Scientist: The target is a predicted metal-binding protein from Bacillota: MKNIAILTCLKANDVCTGASCLDAFYNKKGFFTQYTNDDTKLVAFWTCNGCDEVLLNNQEGLLEKLERILSVKTDIVHVGICTEIIDEQTHKKVLCPKIQEIVDFLQKNNIKVVFGTHK

The starting minibinder is: QSIVSRYFNTPFWARLWHQAVLALAQQNGVRLSPREVERLARSFFRQARRRGLNLTVRQIFRILRRVMREARGSSSLRRVKRIASRHVRAVN

Structure prediction before any mutation:
Amino acid sequence: MKNIAILTCLKANDVCTGASCLDAFYNKKGFFTQYTNDDTKLVAFWTCNGCDEVLLNNQEGLLEKLERILSVKTDIVHVGICTEIIDEQTHKKVLCPKIQEIVDFLQKNNIKVVFGTHK
Amino acid sequence: QSIVSRYFNTPFWARLWHQAVLALAQQNGVRLSPREVERLARSFFRQARRRGLNLTVRQIFRILRRVMREARGSSSLRRVKRIASRHVRAVN
Repeated sequence: MKNIAILTCLKANDVCTGASCLDAFYNKKGFFTQYTNDDTKLVAFWTCNGCDEVLLNNQEGLLEKLERILSVKTDIVHVGICTEIIDEQTHKKVLCPKIQEIVDFLQKNNIKVVFGTHK
Repeated sequence: QSIVSRYFNTPFWARLWHQAVLALAQQNGVRLSPREVERLARSFFRQARRRGLNLTVRQIFRILRRVMREARGSSSLRRVKRIASRHVRAVN
């Protein structure tokens, strides 16, 4: 049994339903093809708490989210492409800095991170 | 690794705690600078570590809310630390 979580960008929620990520997970498509011979469980579908001013970030909530991800024995977190942003200096796609901090935390806690869901 | 021990070895985690405690202090009219909040948080977690407390995030915030409510209106780091220490000692 592999405990899988999907991490997406909070700002994407204004247009994203998560449907493509969920379809790929349940049907083992895209980046989930690696689990063809595994039993998998989706233990979380979650976001960061935002990337604007400190008061909008809800640091208590993020601490609770990180604690929860650890407590449900998450093995692997798939990071959605919606977490990539355009760097205004280089005009290249980069991982959102807030998501990068979360990824670094997950990896330090022995949780594998895969960049991709349906694509 | 426990919530408490992670404060001392994971800078990102500690920063979240410092930011959260600062917000909690401001919400309760406890007037501490960001640096004073860091010292308060470090004192709290050091004491919890000495006692081997295995606290969840919610339990720590429950304790800190009680501390801030009792410290309402204070600008004295020394007083707030004393209140926090009493509340940590009361955990069983």

Every change in binding we discuss, like every structure, comes from prediction and not from measurement.

Would Thr10Phe in the binder be a gain or a loss for binding?

Colleague: A predicted gain. The binder's Thr10 sits in a loop against the target's Phe105. Phenylalanine keeps that contact and also reaches the target's Lys108 and Asn109, so the larger ring probably helps by covering more surface. Nearby, the binder's Arg6 shifts from the target's Phe105 to its Leu70. This variant becomes the parent sequence, the one we build on and compare against.

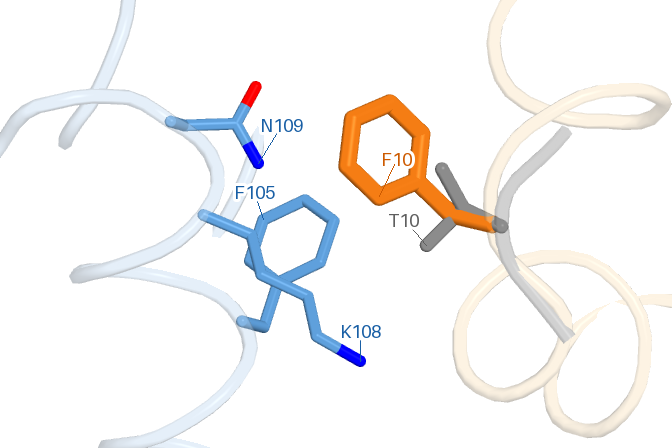
Thr10Phe, with the old side chain in gray, the new one in orange, and the target's Phe105, Lys108 and Asn109 in blue. Dashes in these pictures mark polar contacts in a single prediction; the text follows the consensus of the predictions, so the two can differ.

Scientist: Assume Gln19Arg and Arg58Asp are introduced together. Is binding predicted to drop?

Colleague: Yes, it's predicted to drop sharply. Position 19, in binder helix 2, rests against the target's Gln59 with either side chain. In helix 4, however, Arg58 forms a salt bridge with the target's Glu64, and aspartate puts a negative charge there instead. Repulsion is the likely cause, though this step doesn't separate the mutations. Neither is kept.

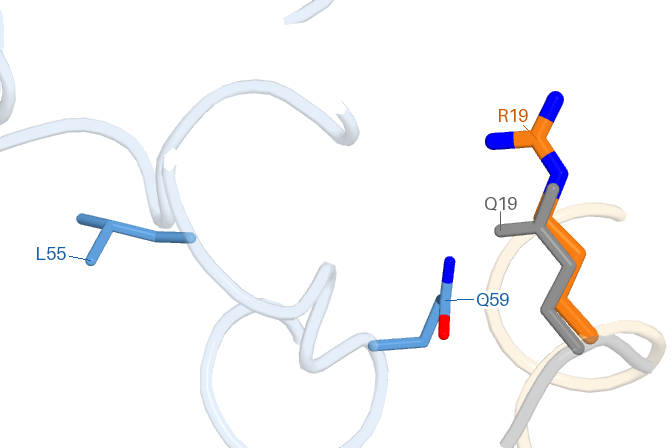
Gln19Arg beside the target's Leu55 and Gln59.

Scientist: Do Ala20Glu and Arg65Tyr make the binder stick better?

Colleague: No, they make predicted binding far worse. In the parent sequence, Ala20 in helix 2 only grazes the target's Gln59, Glu60 and Leu63, while Arg65 in helix 4 forms a salt bridge with that same Glu60. The variant can't be placed reliably, so its contacts are unknown. Adding an acid near Glu60 while removing its positive partner is plausibly unfavorable.

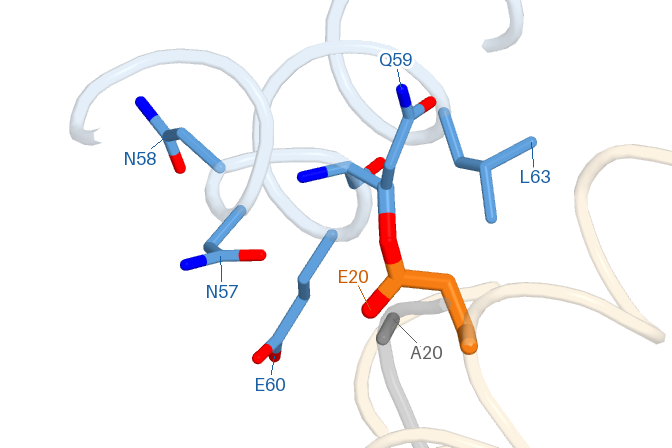
Ala20Glu with the target's Asn57, Asn58, Gln59, Glu60 and Leu63.

Scientist: Would Ile3Glu with Arg6Tyr, both in binder helix 1, be a gain or a loss?

Colleague: A large predicted loss. Ile3 lies against the target's Glu67, and Arg6 touches the target's Leu70 and hydrogen-bonds to its Asn109. No trustworthy bound arrangement emerges for the variant. A glutamate beside Glu67 may be repelled, but I can't assign the loss to either mutation alone.

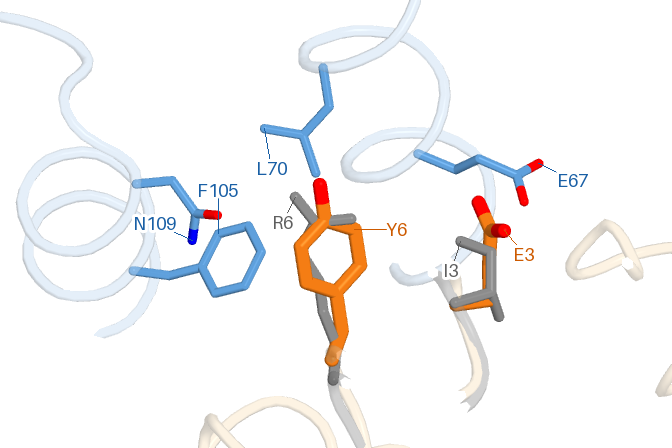
Ile3Glu and Arg6Tyr with the target's Glu67, Leu70, Phe105 and Asn109.

Scientist: Suppose the next step is Phe12Tyr, in helix 2. Is binding expected to fall?

Colleague: Yes, it's expected to fall a long way. The binder's Phe12 nestles against the target's Glu101, Ile102 and Phe105. Tyrosine keeps Glu101 and Phe105 but loses Ile102, and the hydrogen bond from the binder's Arg6 to the target's Asn109 goes too. The site may have little room for a hydroxyl, which is also costly to bury without a partner. Phe12 stays.

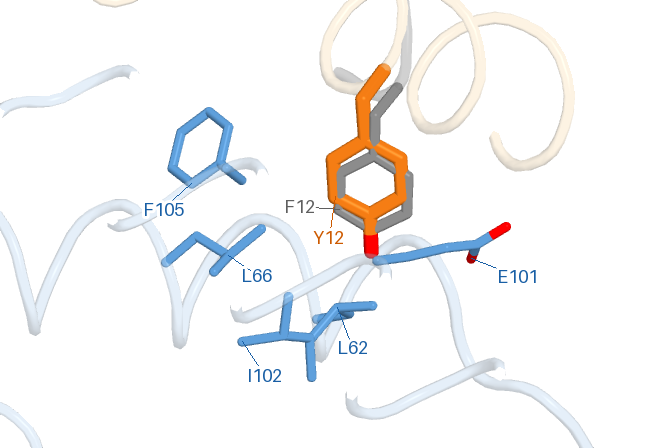
Phe12Tyr among the target's Leu62, Leu66, Glu101, Ile102 and Phe105.

Scientist: Does the binder hold on better with Val57Ser and Phe61Met in helix 4?

Colleague: No, computed binding is much worse. Val57 contacts the target's Leu63, Glu64 and Glu67, with a backbone hydrogen bond to Glu67, and Phe61 covers the target's Glu60 and Leu63. The variant's position is too uncertain to read contacts from. Together the mutations probably strip away too much of the nonpolar packing around Leu63.

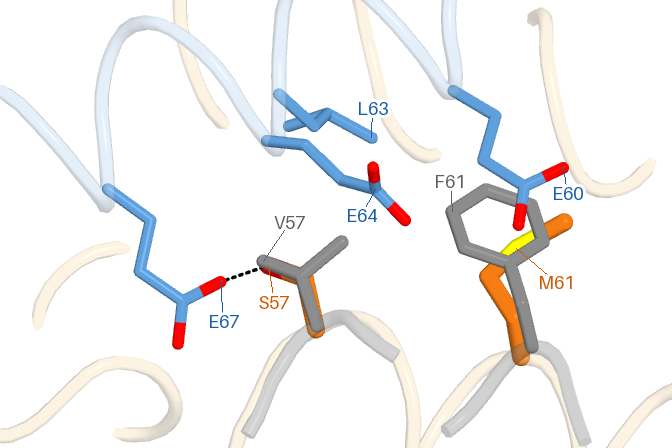
Val57Ser and Phe61Met with the target's Glu60, Leu63, Glu64 and Glu67.

Scientist: Is Leu22Met a gain or a loss?

Colleague: Neither one, as predicted binding is about the same. Position 22 is in binder helix 2, but neither leucine nor methionine makes lasting contact with the target, which probably explains the indifference. The parent sequence keeps leucine.

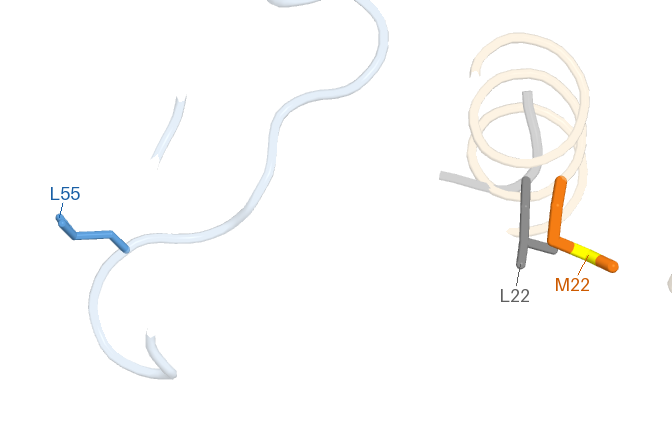
Leu22Met with the target's Leu55.

Scientist: Assume Arg6Leu and Trp17Phe go in together. Is binding predicted to drop?

Colleague: No, it's predicted to rise. Leu6 still touches the target's Leu70, though it gives up arginine's hydrogen bond to Asn109. In helix 2, Phe17 meets the target's Leu63 as tryptophan does. The binder's Trp13 also gains contact with the target's Glu67, and its Ala20 with the target's Glu60. Smaller side chains may let the helices settle more snugly, but the credit belongs to the pair. Both enter the parent sequence.

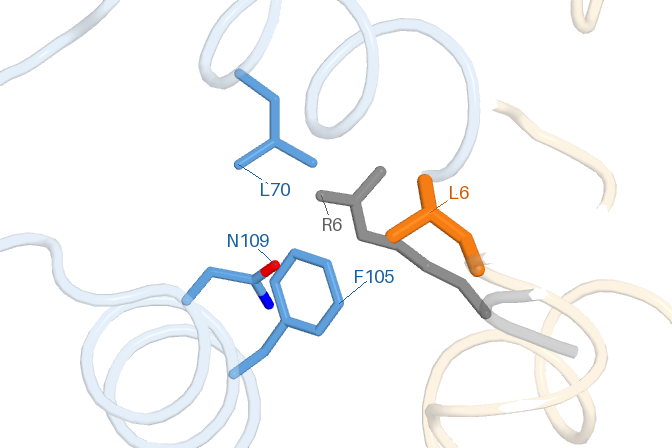
Arg6Leu with the target's Leu70, Phe105 and Asn109.

Scientist: Do Arg15Leu and Arg65Pro give a tighter binder?

Colleague: No, they weaken predicted binding greatly. Arg15 in helix 2 forms a salt bridge with the target's Glu101, as Arg65 does with its Glu60. Neither replacement carries a charge, and proline may also disrupt helix 4. That is inference from chemistry, since the variant has no dependable modelled fit.

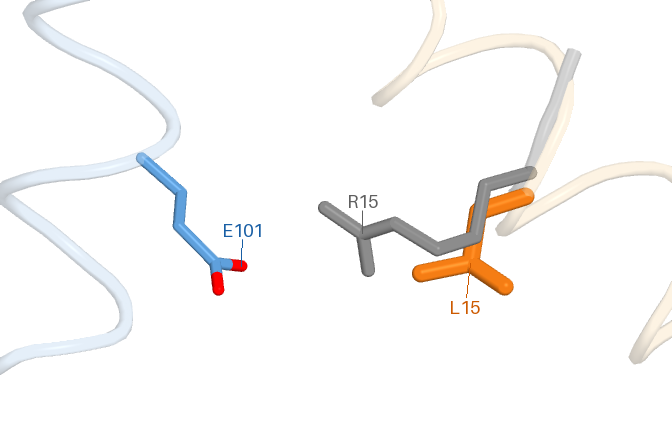
Arg15Leu with the target's Glu101.

Scientist: Would Phe61His alone be a gain or a loss?

Colleague: A large loss, by prediction. Histidine stays against the target's Glu60 and even hydrogen-bonds to it, but loses phenylalanine's contact with Leu63. The binder's Leu6 also parts from the target's Leu70. A new polar bond apparently can't make up for the lost hydrophobic contact, so Phe61 stays.

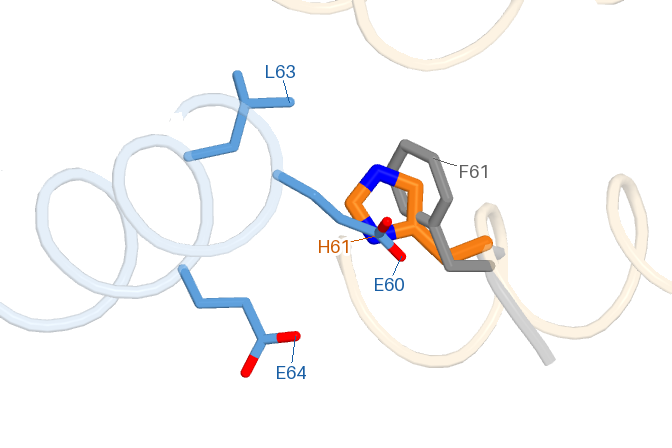
Phe61His with the target's Glu60, Leu63 and Glu64.

Scientist: If Phe12Arg and Arg65Lys are introduced, is binding expected to drop?

Colleague: Yes, it's expected to drop steeply. In the parent sequence, Phe12 lies against the target's Glu101 and Phe105, and Arg65 pairs with its Glu60. How the variant would sit is unresolved. Lysine preserves the positive charge, so I suspect the charged replacement for the ring more, but this step doesn't isolate it.

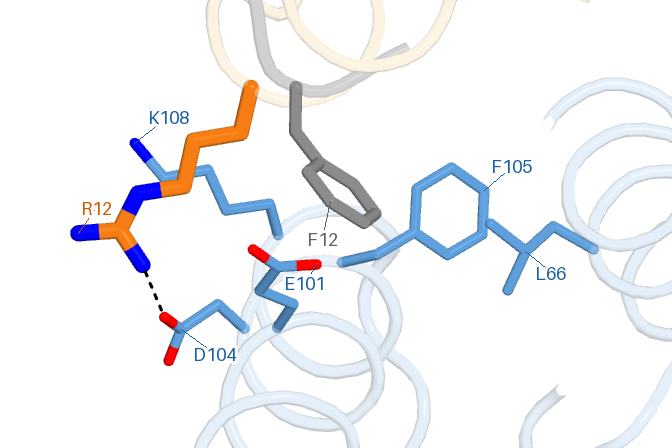
Phe12Arg with the target's Leu66, Glu101, Asp104, Phe105 and Lys108.

Scientist: Do Ile3Met and Trp13Ile make the binder stick better?

Colleague: Yes, they improve predicted binding. Met3 keeps the contact with the target's Glu67. Trp13, in helix 2, spans the target's Leu63, Leu66, Glu67 and Phe105, whereas isoleucine touches only Leu63 and Phe105. The binder's Phe12 now reaches Leu66, while its Leu6 leaves the target's Leu70. Removing bulk may let Phe12 fit better, though the contacts alone don't explain the gain or say which mutation supplies it. Both are carried forward.

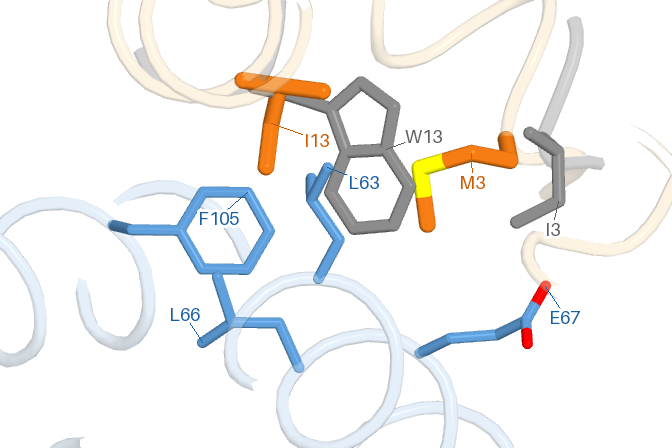
Trp13Ile and Ile3Met with the target's Leu63, Leu66, Glu67 and Phe105.

Scientist: On that parent sequence, is Met3Val a gain or a loss?

Colleague: Neither, as computed binding stays roughly level. Valine also rests against the target's Glu67, and the binder's Leu6 regains the target's Leu70 with no clear benefit. Position 3 seems to accept nonpolar side chains of different shapes. Met3 remains.

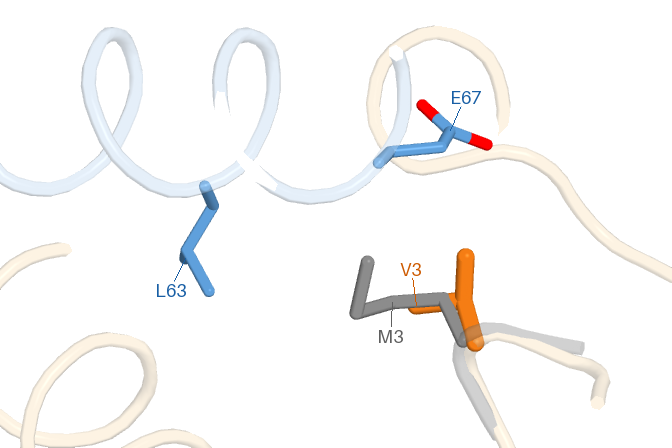
Met3Val with the target's Leu63 and Glu67.

Scientist: Assume Arg15Met is introduced by itself. Is binding predicted to drop?

Colleague: Yes, it's predicted to drop. Arginine's salt bridge with the target's Glu101 is gone, and methionine only brushes that residue. Both side chains are long and flexible, which suggests that the charge is what counts here. Arg15 is retained.

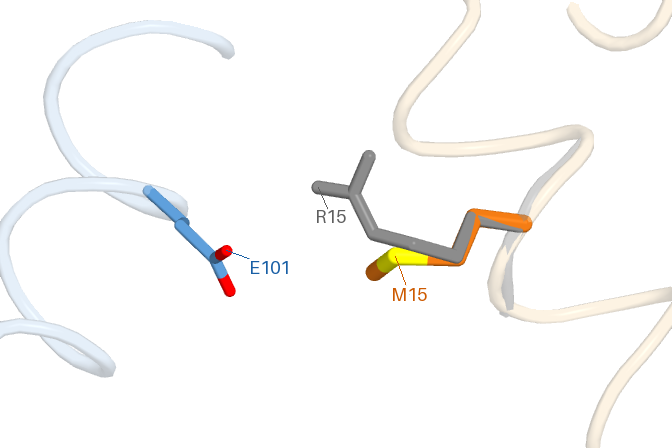
Arg15Met with the target's Glu101.

Scientist: Does Phe61Glu strengthen the binder's hold?

Colleague: No, it makes modelled binding far worse. A ring lying over the target's Glu60 and Leu63 becomes a negative charge close to its Glu60 and Glu64. The binder also loses the salt bridge from Arg65 to Glu60, and the contact from Ala20 to the target's Gln59. Repulsion probably adds to the cost of losing the ring.

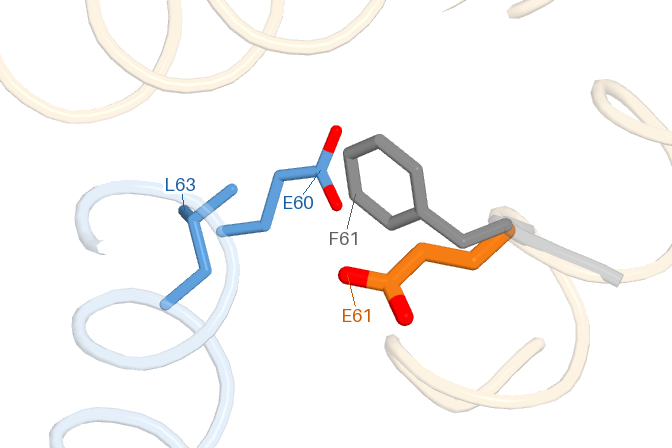
Phe61Glu with the target's Glu60 and Leu63.

Scientist: Would Phe12Val be a gain or a loss?

Colleague: A predicted loss. In the current parent sequence, Phe12 touches the target's Leu66, Glu101, Ile102 and Phe105. Valine keeps Glu101 and Phe105 but seems too short to reach Leu66 and Ile102. Being nonpolar is apparently not enough at this position.

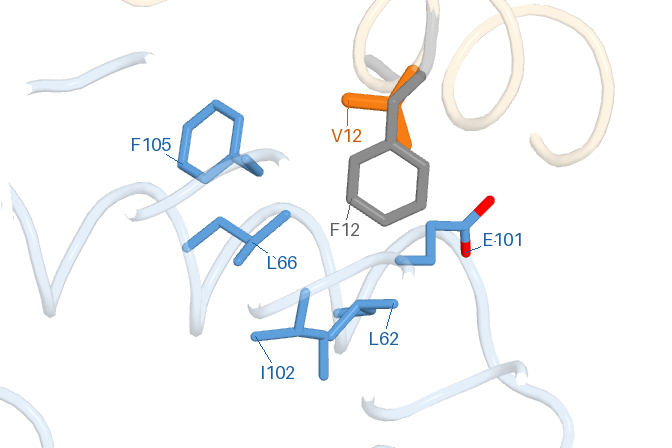
Phe12Val among the target's Leu62, Leu66, Glu101, Ile102 and Phe105.

Scientist: Suppose Leu16Phe goes into helix 2. Is binding expected to fall?

Colleague: Yes, a large fall is predicted. Either side chain contacts the target's Gln59, Leu62 and Leu63, so the difference shows elsewhere: the binder's Phe10 loses the target's Asn109, and its Phe61 loses Leu63. The bulkier ring may wedge the surfaces apart. Leu16 stays.

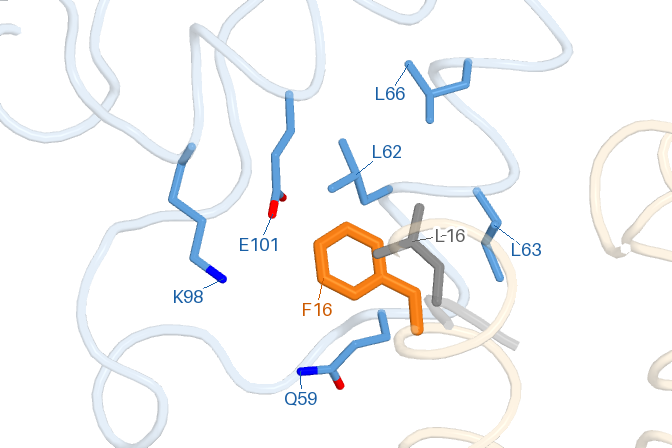
Leu16Phe with the target's Gln59, Leu62, Leu63, Leu66, Lys98 and Glu101.

Scientist: Which design comes out best overall?

Colleague: The one carrying Ile3Met, Arg6Leu, Thr10Phe, Trp13Ile and Trp17Phe. It is predicted to bind far better than the starting design, and its interface is modelled with confidence. Its sequence is: QSMVSLYFNFPFIARLFHQAVLALAQQNGVRLSPREVERLARSFFRQARRRGLNLTVRQIFRILRRVMREARGSSSLRRVKRIASRHVRAVN

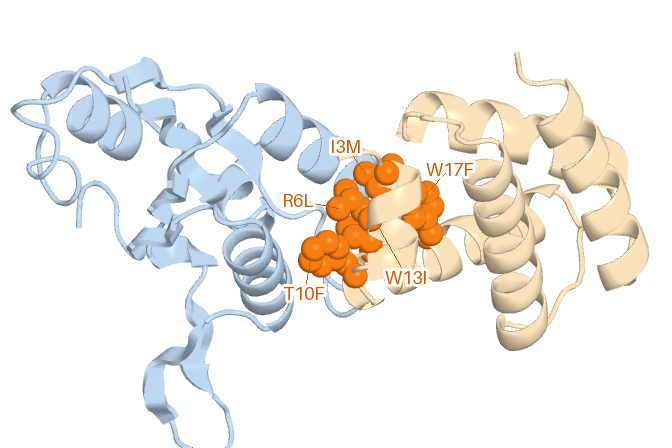
The whole final complex, with the target in pale blue, the binder in pale orange, and the side chains that differ from the start as orange spheres.

Scientist: So what does this target want from a binder?

Colleague: The predictions favor a closely fitted nonpolar surface over the target's helical patch of Leu62, Leu63, Leu66, Ile102 and Phe105. The binder's Phe10 and Phe12 cover the Phe105 side, Ile13 spans from there to Leu63, and Leu16, Phe17, Val57 and Phe61 gather around Leu63. Size has to suit each site: phenylalanine is preferred at 10, 12 and 61, but leucine at 16. The smaller replacements for tryptophan at 13 and 17 are supported only as parts of pairs.

Around that patch, the predictions favor positive charges, with the binder's Arg15, Arg58 and Arg65 facing the target's Glu101, Glu64 and Glu60 respectively, although only Arg15 is tested alone. Binder positions 3 and 22 tolerate the nonpolar swaps tried. The predictions disfavor acids near the target's glutamates, polar groups at 12 or 61, a short side chain at 12, and extra bulk at 16.